Student: The target is a TusA family sulfurtransferase from Halobacteria, and the binder is a nanobody.

Target sequence: MSEHDPDVTVDSRGATCPGPLMDLIGTVKESEEGTVIDLLTGDSGSKNDVPDWLDEAGHEHLGTVQADDHWRISIRV

Starting design: EVQLLESGGGEVQPGGSLRLSCAASGFTFSNKILSWYRQAPGKQREWVSVIIDFSFKVYAESVKGRFTISRDNAKNTLYLQMSSLRAEDTAVYYCAKNFNVYSGRFAEYVEYWGQGTLVTVKP

Predicted starting complex, target first:
Amino acid sequence: MSEHDPDVTVDSRGATCPGPLMDLIGTVKESEEGTVIDLLTGDSGSKNDVPDWLDEAGHEHLGTVQADDHWRISIRV
Amino acid sequence: EVQLLESGGGEVQPGGSLRLSCAASGFTFSNKILSWYRQAPGKQREWVSVIIDFSFKVYAESVKGRFTISRDNAKNTLYLQMSSLRAEDTAVYYCAKNFNVYSGRFAEYVEYWGQGTLVTVKP
Repeated sequence: MSEHDPDVTVDSRGATCPGPLMDLIGTVKESEEGTVIDLLTGDSGSKNDVPDWLDEAGHEHLGTVQADDHWRISIRV
Repeated sequence: EVQLLESGGGEVQPGGSLRLSCAASGFTFSNKILSWYRQAPGKQREWVSVIIDFSFKVYAESVKGRFTISRDNAKNTLYLQMSSLRAEDTAVYYCAKNFNVYSGRFAEYVEYWGQGTLVTVKP
């Protein structure tokens, strides 16, 4: 997996569902089209739900990388 | 004045069904992020479900496939249809209005709470 260079990193590690998704939605609403956001979450439910929300909301899921203790989900608004 | 008034709680046998309602007033209801939480005796309040924008619905793992969140914008009412109820679902259920705009702060997601309605699933 290649690293990428996000414009914004949203660190929601330690939060449980629906916290990470809510943090992402808030950041997306404050962001211009084309903004790259990395969301960090240790919550498996949120890791599964975020791509579904991105698809419905019309944002791009750039990828998900699993670290030992969390996921990094990359999004383009 | 924002108000969220839950109803529909009661006693039910295991495997039974209940539908909770939350009548909302004091804000423009459509497009708001709305959720259900519950608090079992002796436990911390926990999230159950959220409905986002028009129709995107997310559920806690413990209730997936058994609970359905929905909204009726014409009636300013949020619903939680509960089925296949279990003893561990016994709790006070709270309707909540979440913030629509987040500052990236994680300390508080709920803007307004309802007063709660008790659901008891008999052993």

How does the nanobody sit?

Tutor: It lies against a mostly helical surface. Numbered sequentially along each chain, binder Ile33 in CDR1 and Asn98, Tyr102 and Tyr109 in CDR3 gather around target Met22. Tyr109 also touches target Gly19 and hydrogen-bonds to Asp23, while framework Trp47 covers target loop residues Cys17 and Pro18. From CDR2, Ile52 meets target Leu21 and Ile25, Phe56 rests against target Asp52, Trp53 and Glu56, and Ser55 hydrogen-bonds to that glutamate. All structures and binding outcomes here are predictions, with no measurements behind them.

Student: What happens with valine 58 to isoleucine in CDR2 and arginine 105 to asparagine in CDR3?

Tutor: Predicted affinity stays about level, so neither is kept. Val58 only grazes target Cys17, Leu21 and Asp49, whereas the larger isoleucine settles against Pro18 and Asp49. Asn105 gives up the arginine's faint contact with target Asp23.

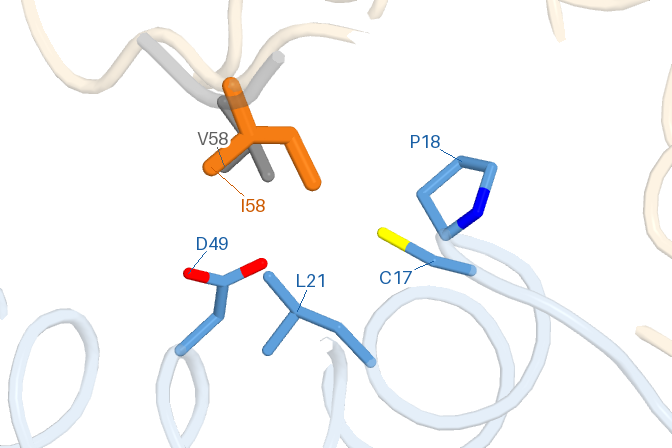
Valine 58 to isoleucine near target Cys17, Pro18, Leu21 and Asp49, with the old side chain gray, the new orange and the target's residues blue. Each close-up shows one of several predicted models, with close polar atoms joined by dashes; the description keeps to bonds found in a majority of the models.

Student: And phenylalanine 54 to leucine in CDR2, with asparagine 98 to serine in CDR3?

Tutor: Computed binding is essentially unchanged, and the parent sequence, our running best, stays. Neither side chain at 54 engages the target. The shorter Ser98 leaves target Met22, and binder Ser55 loses its hydrogen bond, suggesting that neither contact is crucial.

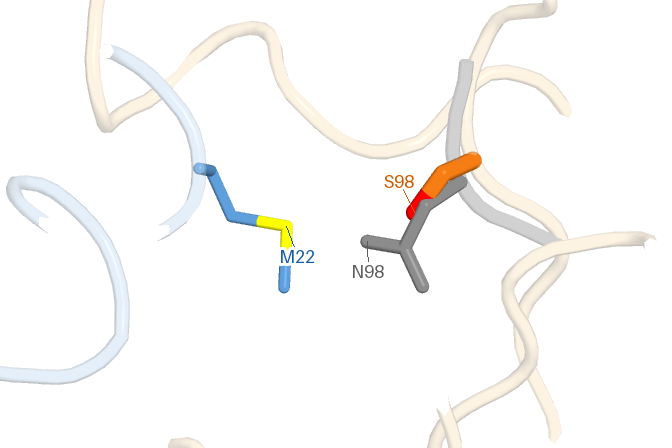
Asparagine 98 to serine, with target Met22.

Student: What about phenylalanine 106 to tyrosine, in CDR3?

Tutor: It makes little predicted difference and is set aside. Phe106 brushes target Asp23, but the tyrosine finds no lasting partner for its added hydroxyl. Binder Tyr102 also slips off target Met22.

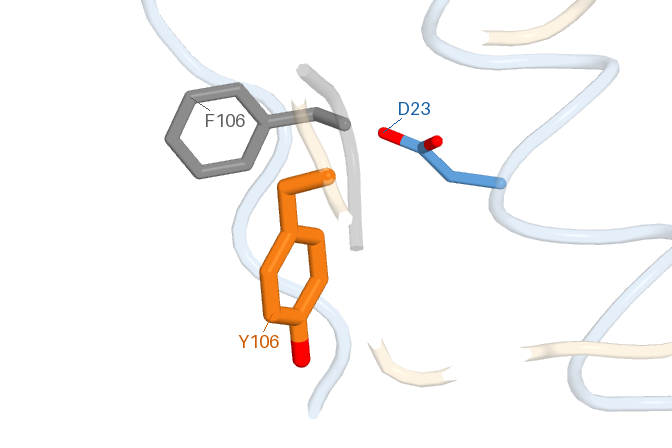
Phenylalanine 106 to tyrosine, with target Asp23.

Student: How does serine 55 to aspartate in CDR2 fare with glycine 104 to alanine in CDR3?

Tutor: Predicted affinity rises sharply, and this variant becomes the parent sequence. Where glycine has no stable contact, Ala104 fits against target Gly19 and makes a backbone hydrogen bond to Asp23. A methyl group may suit the space over a target glycine while steadying the loop. Asp55 loses the serine's hydrogen bond to target Glu56.

The nanobody also repositions: its Phe54, Val58 and Tyr102 gain target Ala57, Pro18 and Ile25, respectively, while its Ile52, Asn98 and Tyr109 release Ile25, Met22 and Gly19. Neither substitution can be credited alone.

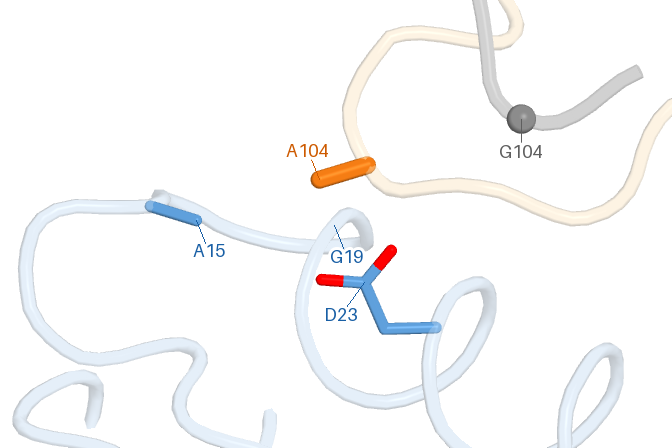
Glycine 104 to alanine near target Ala15, Gly19 and Asp23, with the old binder overlaid on the new pose.

Student: What comes of phenylalanine 54 to asparagine with alanine 104 to aspartate?

Tutor: A large predicted loss, so both are dropped. The pose changes, Asn54 loses the ring's packing against target Glu56 and Ala57, and Asp104 keeps neither of alanine's contacts. A carboxylate may be unwelcome near target Asp23, though either substitution could be responsible.

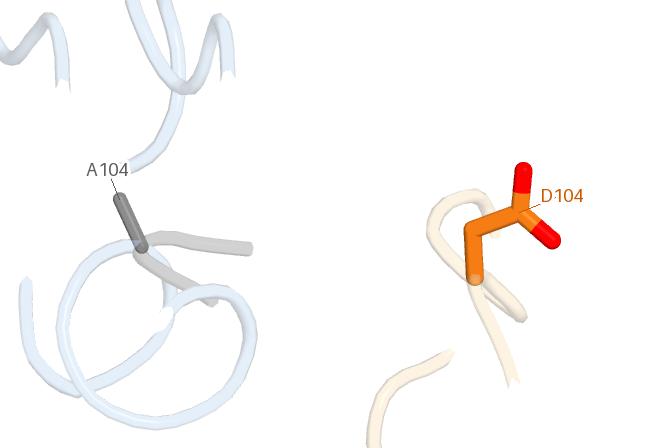
Alanine 104 to aspartate, with the old binder overlaid on the new pose.

Student: And phenylalanine 29 to valine in CDR1, with aspartate 53 to glutamate in CDR2?

Tutor: Computed binding goes up, and both join the parent sequence. Binder position 29 has no persistent target contact either way, and both acids at 53 form a salt bridge with target Lys29. Glutamate's extra reach might ease that pairing, but the contacts don't explain the gain.

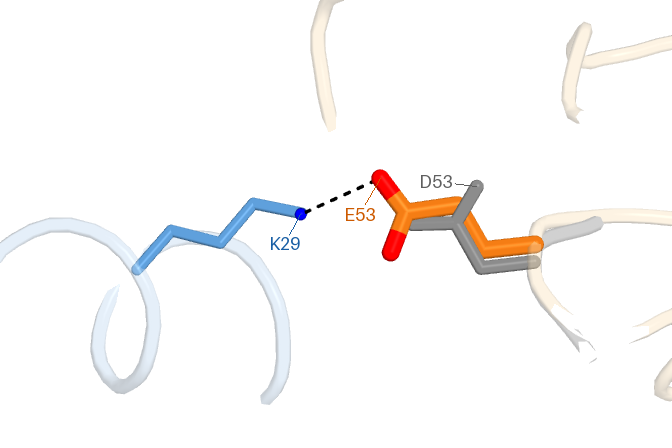
Aspartate 53 to glutamate, with target Lys29.

Student: What about valine 58 to asparagine with tyrosine 102 to methionine?

Tutor: This variant is predicted to bind far more weakly and is discarded. In the parent sequence, Val58 touches target Pro18, and Tyr102 spans target Met22, Ile25 and Lys29. The variant cannot be placed reliably, so its contacts are unknown.

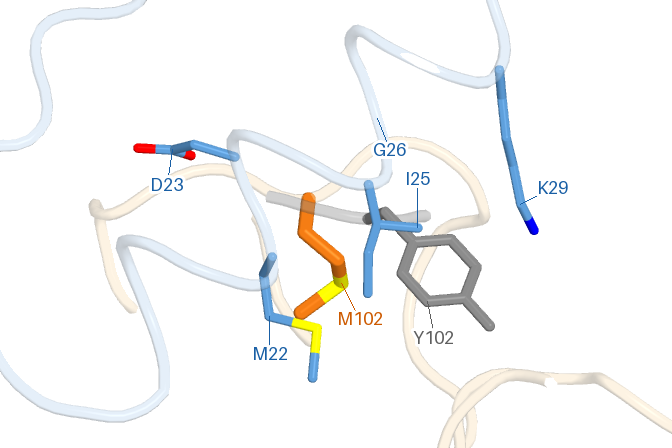
Tyrosine 102 to methionine, with target Met22, Asp23, Ile25, Gly26 and Lys29.

Student: Suppose we pair isoleucine 33 to valine with tyrosine 102 to glutamate?

Tutor: Predicted affinity falls steeply, so the parent sequence stands. The shorter Val33 no longer reaches target Met22, and Glu102 merely skims target Gly26 and Glu30. The binder moves, and its Ala104 loses both contacts. Stripping nonpolar surface from around Met22 is a plausible cause.

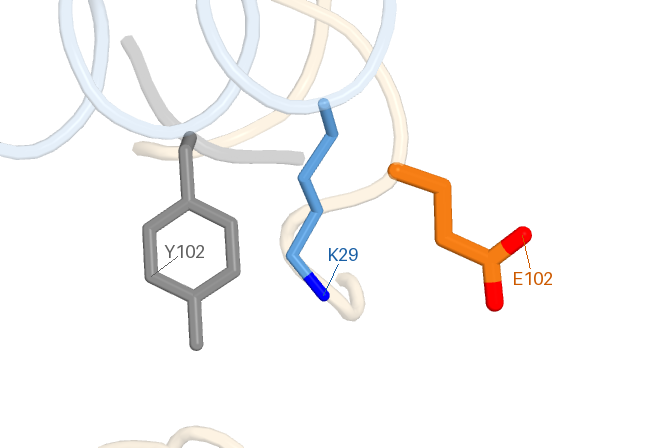
Tyrosine 102 to glutamate, with target Lys29 and the old binder overlaid on the new pose.

Student: How about valine 58 to isoleucine, now with alanine 107 to proline in CDR3?

Tutor: The pair is expected to hurt badly and isn't kept. Position 58 trades target Pro18 for Leu21, while 107 remains out of contact. Binder Tyr102 loses target Met22 and Ile25, and Ala104 leaves Gly19. Proline may distort CDR3, since Ile58 appears in an earlier neutral variant, but that has a different parent sequence.

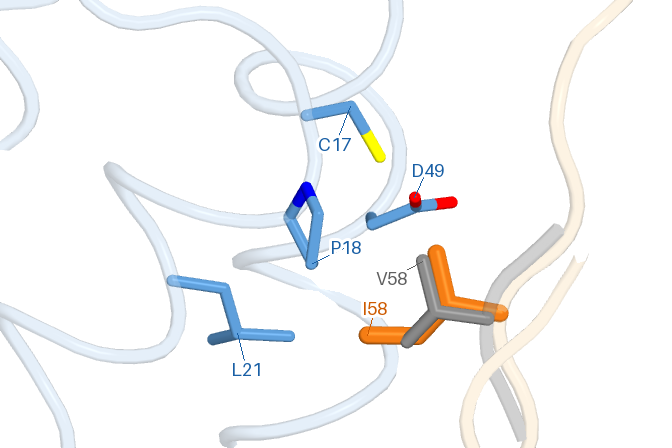
Valine 58 to isoleucine, with target Cys17, Pro18, Leu21 and Asp49.

Student: And tyrosine 102 to proline with alanine 104 to isoleucine?

Tutor: Computed binding goes down a long way, and neither carries forward. Pro102 replaces the tyrosine's broad packing with glancing contacts at target Met22 and Gly26. Ile104 just brushes target Asp23, without alanine's hydrogen bond or fit against Gly19. Its branched side chain may be too bulky, though proline could also reshape the loop.

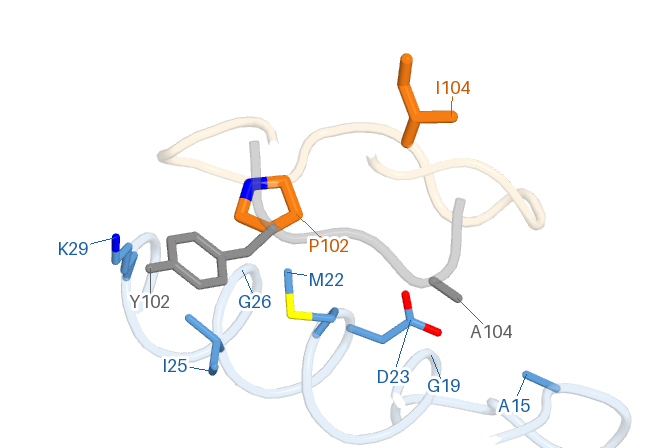
Tyrosine 102 to proline and alanine 104 to isoleucine, with target residues including Gly19, Met22, Asp23 and Gly26.

Student: What does tyrosine 102 to aspartate do by itself?

Tutor: Predicted affinity falls, so tyrosine stays. The short, charged Asp102 holds none of the ring's contacts and seems poorly suited to target Met22 and Ile25. As the pose adjusts, binder Asn98 and Val101 take up those two residues, but CDR2 loses packing against target Pro18, Leu21 and Met22.

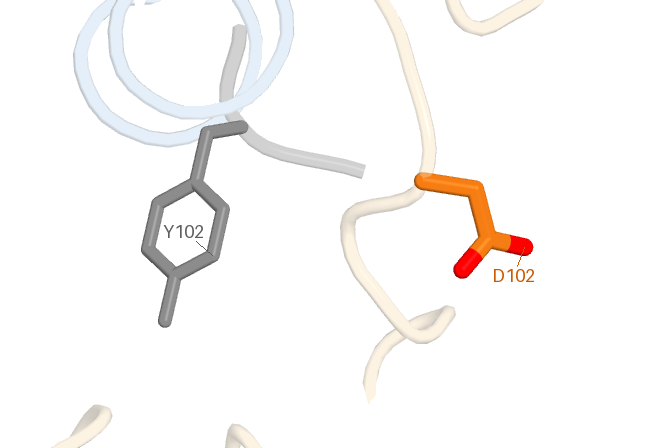
Tyrosine 102 to aspartate, with the old binder overlaid on the new pose.

Student: What about tyrosine 102 to valine with its neighbor, serine 103 to phenylalanine?

Tutor: The predicted loss is large, and both are rejected. Val102 only grazes target Asp23, and Phe103 loses the serine's light touch on Met22 and Asp23. The binder resettles with its Tyr109 against target Gly19, Met22 and Asp23. A ring one position along apparently doesn't replace Tyr102.

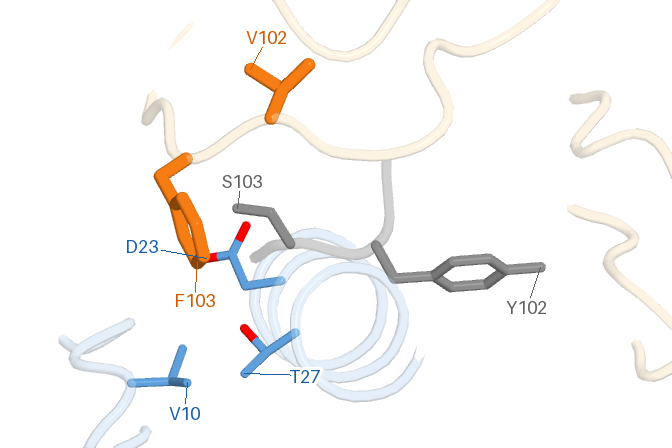
Tyrosine 102 to valine and serine 103 to phenylalanine, with target Val10, Asp23 and Thr27 and the old binder overlaid on the new pose.

Student: And tyrosine 102 to arginine alone?

Tutor: It is predicted to bind much more weakly, leaving the parent sequence in place. Arg102 lies against target Asp23 and Gly26 instead of Met22, Ile25 and Lys29. In the altered pose, binder Ile52, Val58 and Ala104 lose packing too. With aspartate also unfavorable, the site seems to prefer a broad, neutral ring to either charge.

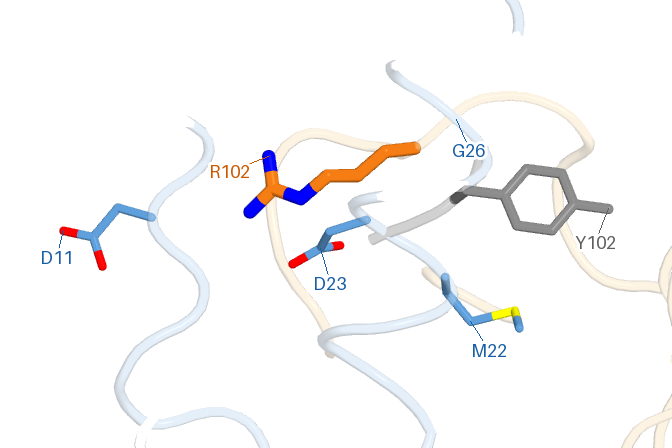
Tyrosine 102 to arginine, with target Asp11, Met22, Asp23 and Gly26 and the old binder overlaid on the new pose.

Student: In CDR2, what follows from valine 50 to isoleucine with phenylalanine 56 to isoleucine?

Tutor: Computed binding goes down sharply, so neither is retained. Both residues at 50 touch target Pro18. Phe56 covers target Leu21, Asp52 and Trp53, whereas Ile56 meets Trp53 and Glu56. Binder Glu53 gains a hydrogen bond to target Trp53, but binder Phe106 leaves Met22. Losing aromatic packing may matter, although the substitutions aren't separated.

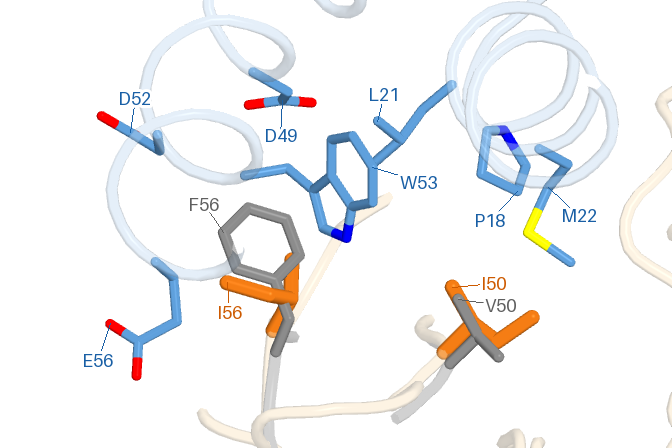
Valine 50 to isoleucine and phenylalanine 56 to isoleucine, with target residues including Pro18, Leu21, Asp52, Trp53 and Glu56.

Student: How about phenylalanine 56 to arginine with tyrosine 102 to leucine?

Tutor: Together they are expected to hurt greatly and aren't adopted. They remove one ring from target Leu21, Asp52 and Trp53 and another from Met22, Ile25 and Lys29. No trustworthy arrangement emerges to show what the replacements do.

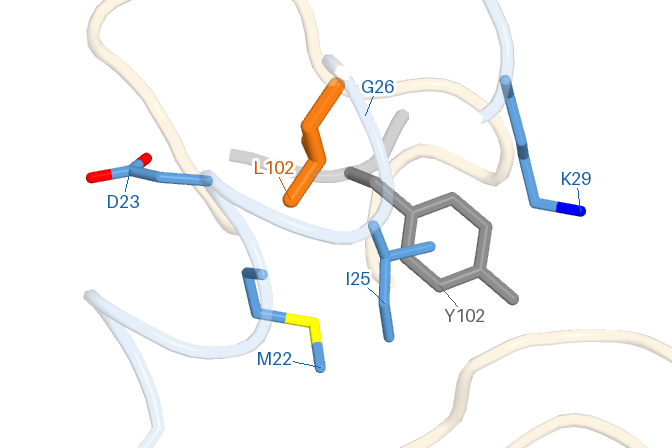
Tyrosine 102 to leucine, with target Met22, Asp23, Ile25, Gly26 and Lys29.

Student: And phenylalanine 54 to leucine by itself?

Tutor: This variant is predicted to bind more tightly and becomes the parent sequence. Phe54 now only skims target Glu56, while Leu54 nestles against Glu56 and Ala57, perhaps because a smaller, flexible side chain fits that helix better. In the earlier neutral variant with Ser98, the same leucine finds no contact, so its value appears to depend on the surrounding sequence and pose.

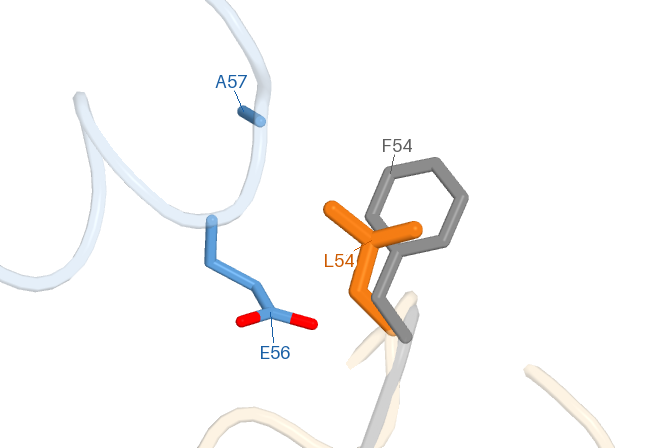
Phenylalanine 54 to leucine, with target Glu56 and Ala57.

Student: Which design comes out best overall?

Tutor: The one carrying Val29, Glu53, Leu54, Asp55 and Ala104. Its predicted affinity is far above the starting design's, and its interface is modelled with confidence.

Final design: EVQLLESGGGEVQPGGSLRLSCAASGFTVSNKILSWYRQAPGKQREWVSVIIELDFKVYAESVKGRFTISRDNAKNTLYLQMSSLRAEDTAVYYCAKNFNVYSARFAEYVEYWGQGTLVTVKP

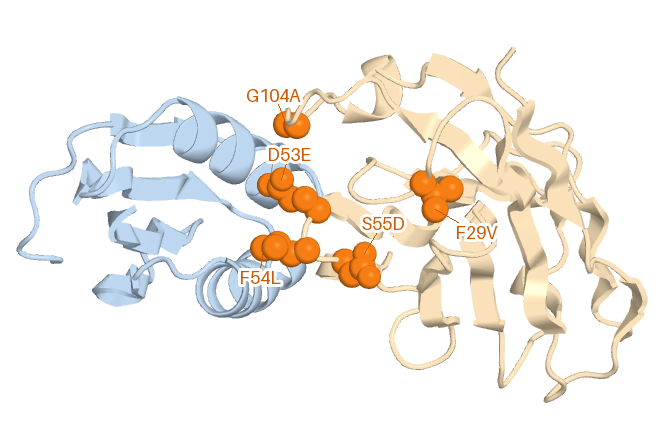
The final complex, with the target pale blue, the binder pale orange and side chains that differ from the start as orange spheres.

Student: So what does this target want from a binder?

Tutor: The predictions favor nonpolar cover over target Met22, supplied by binder Ile33, Ile52, Tyr102 and Phe106, and over target Pro18, supplied by binder Trp47, Val50, Val58 and Phe106. Single substitutions most directly support tyrosine at 102, spanning target Met22, Ile25 and Lys29, and leucine at 54, against target Glu56 and Ala57. Paired substitutions suggest an aromatic ring at 56 beside target Trp53, a small alanine at 104 by target Gly19 and Asp23, and glutamate at 53 facing target Lys29.

They argue against charge at binder position 102 and, less directly, against other nonaromatic residues there, bulk or acidity at 104, proline in this stretch of CDR3, and giving up the ring at 56.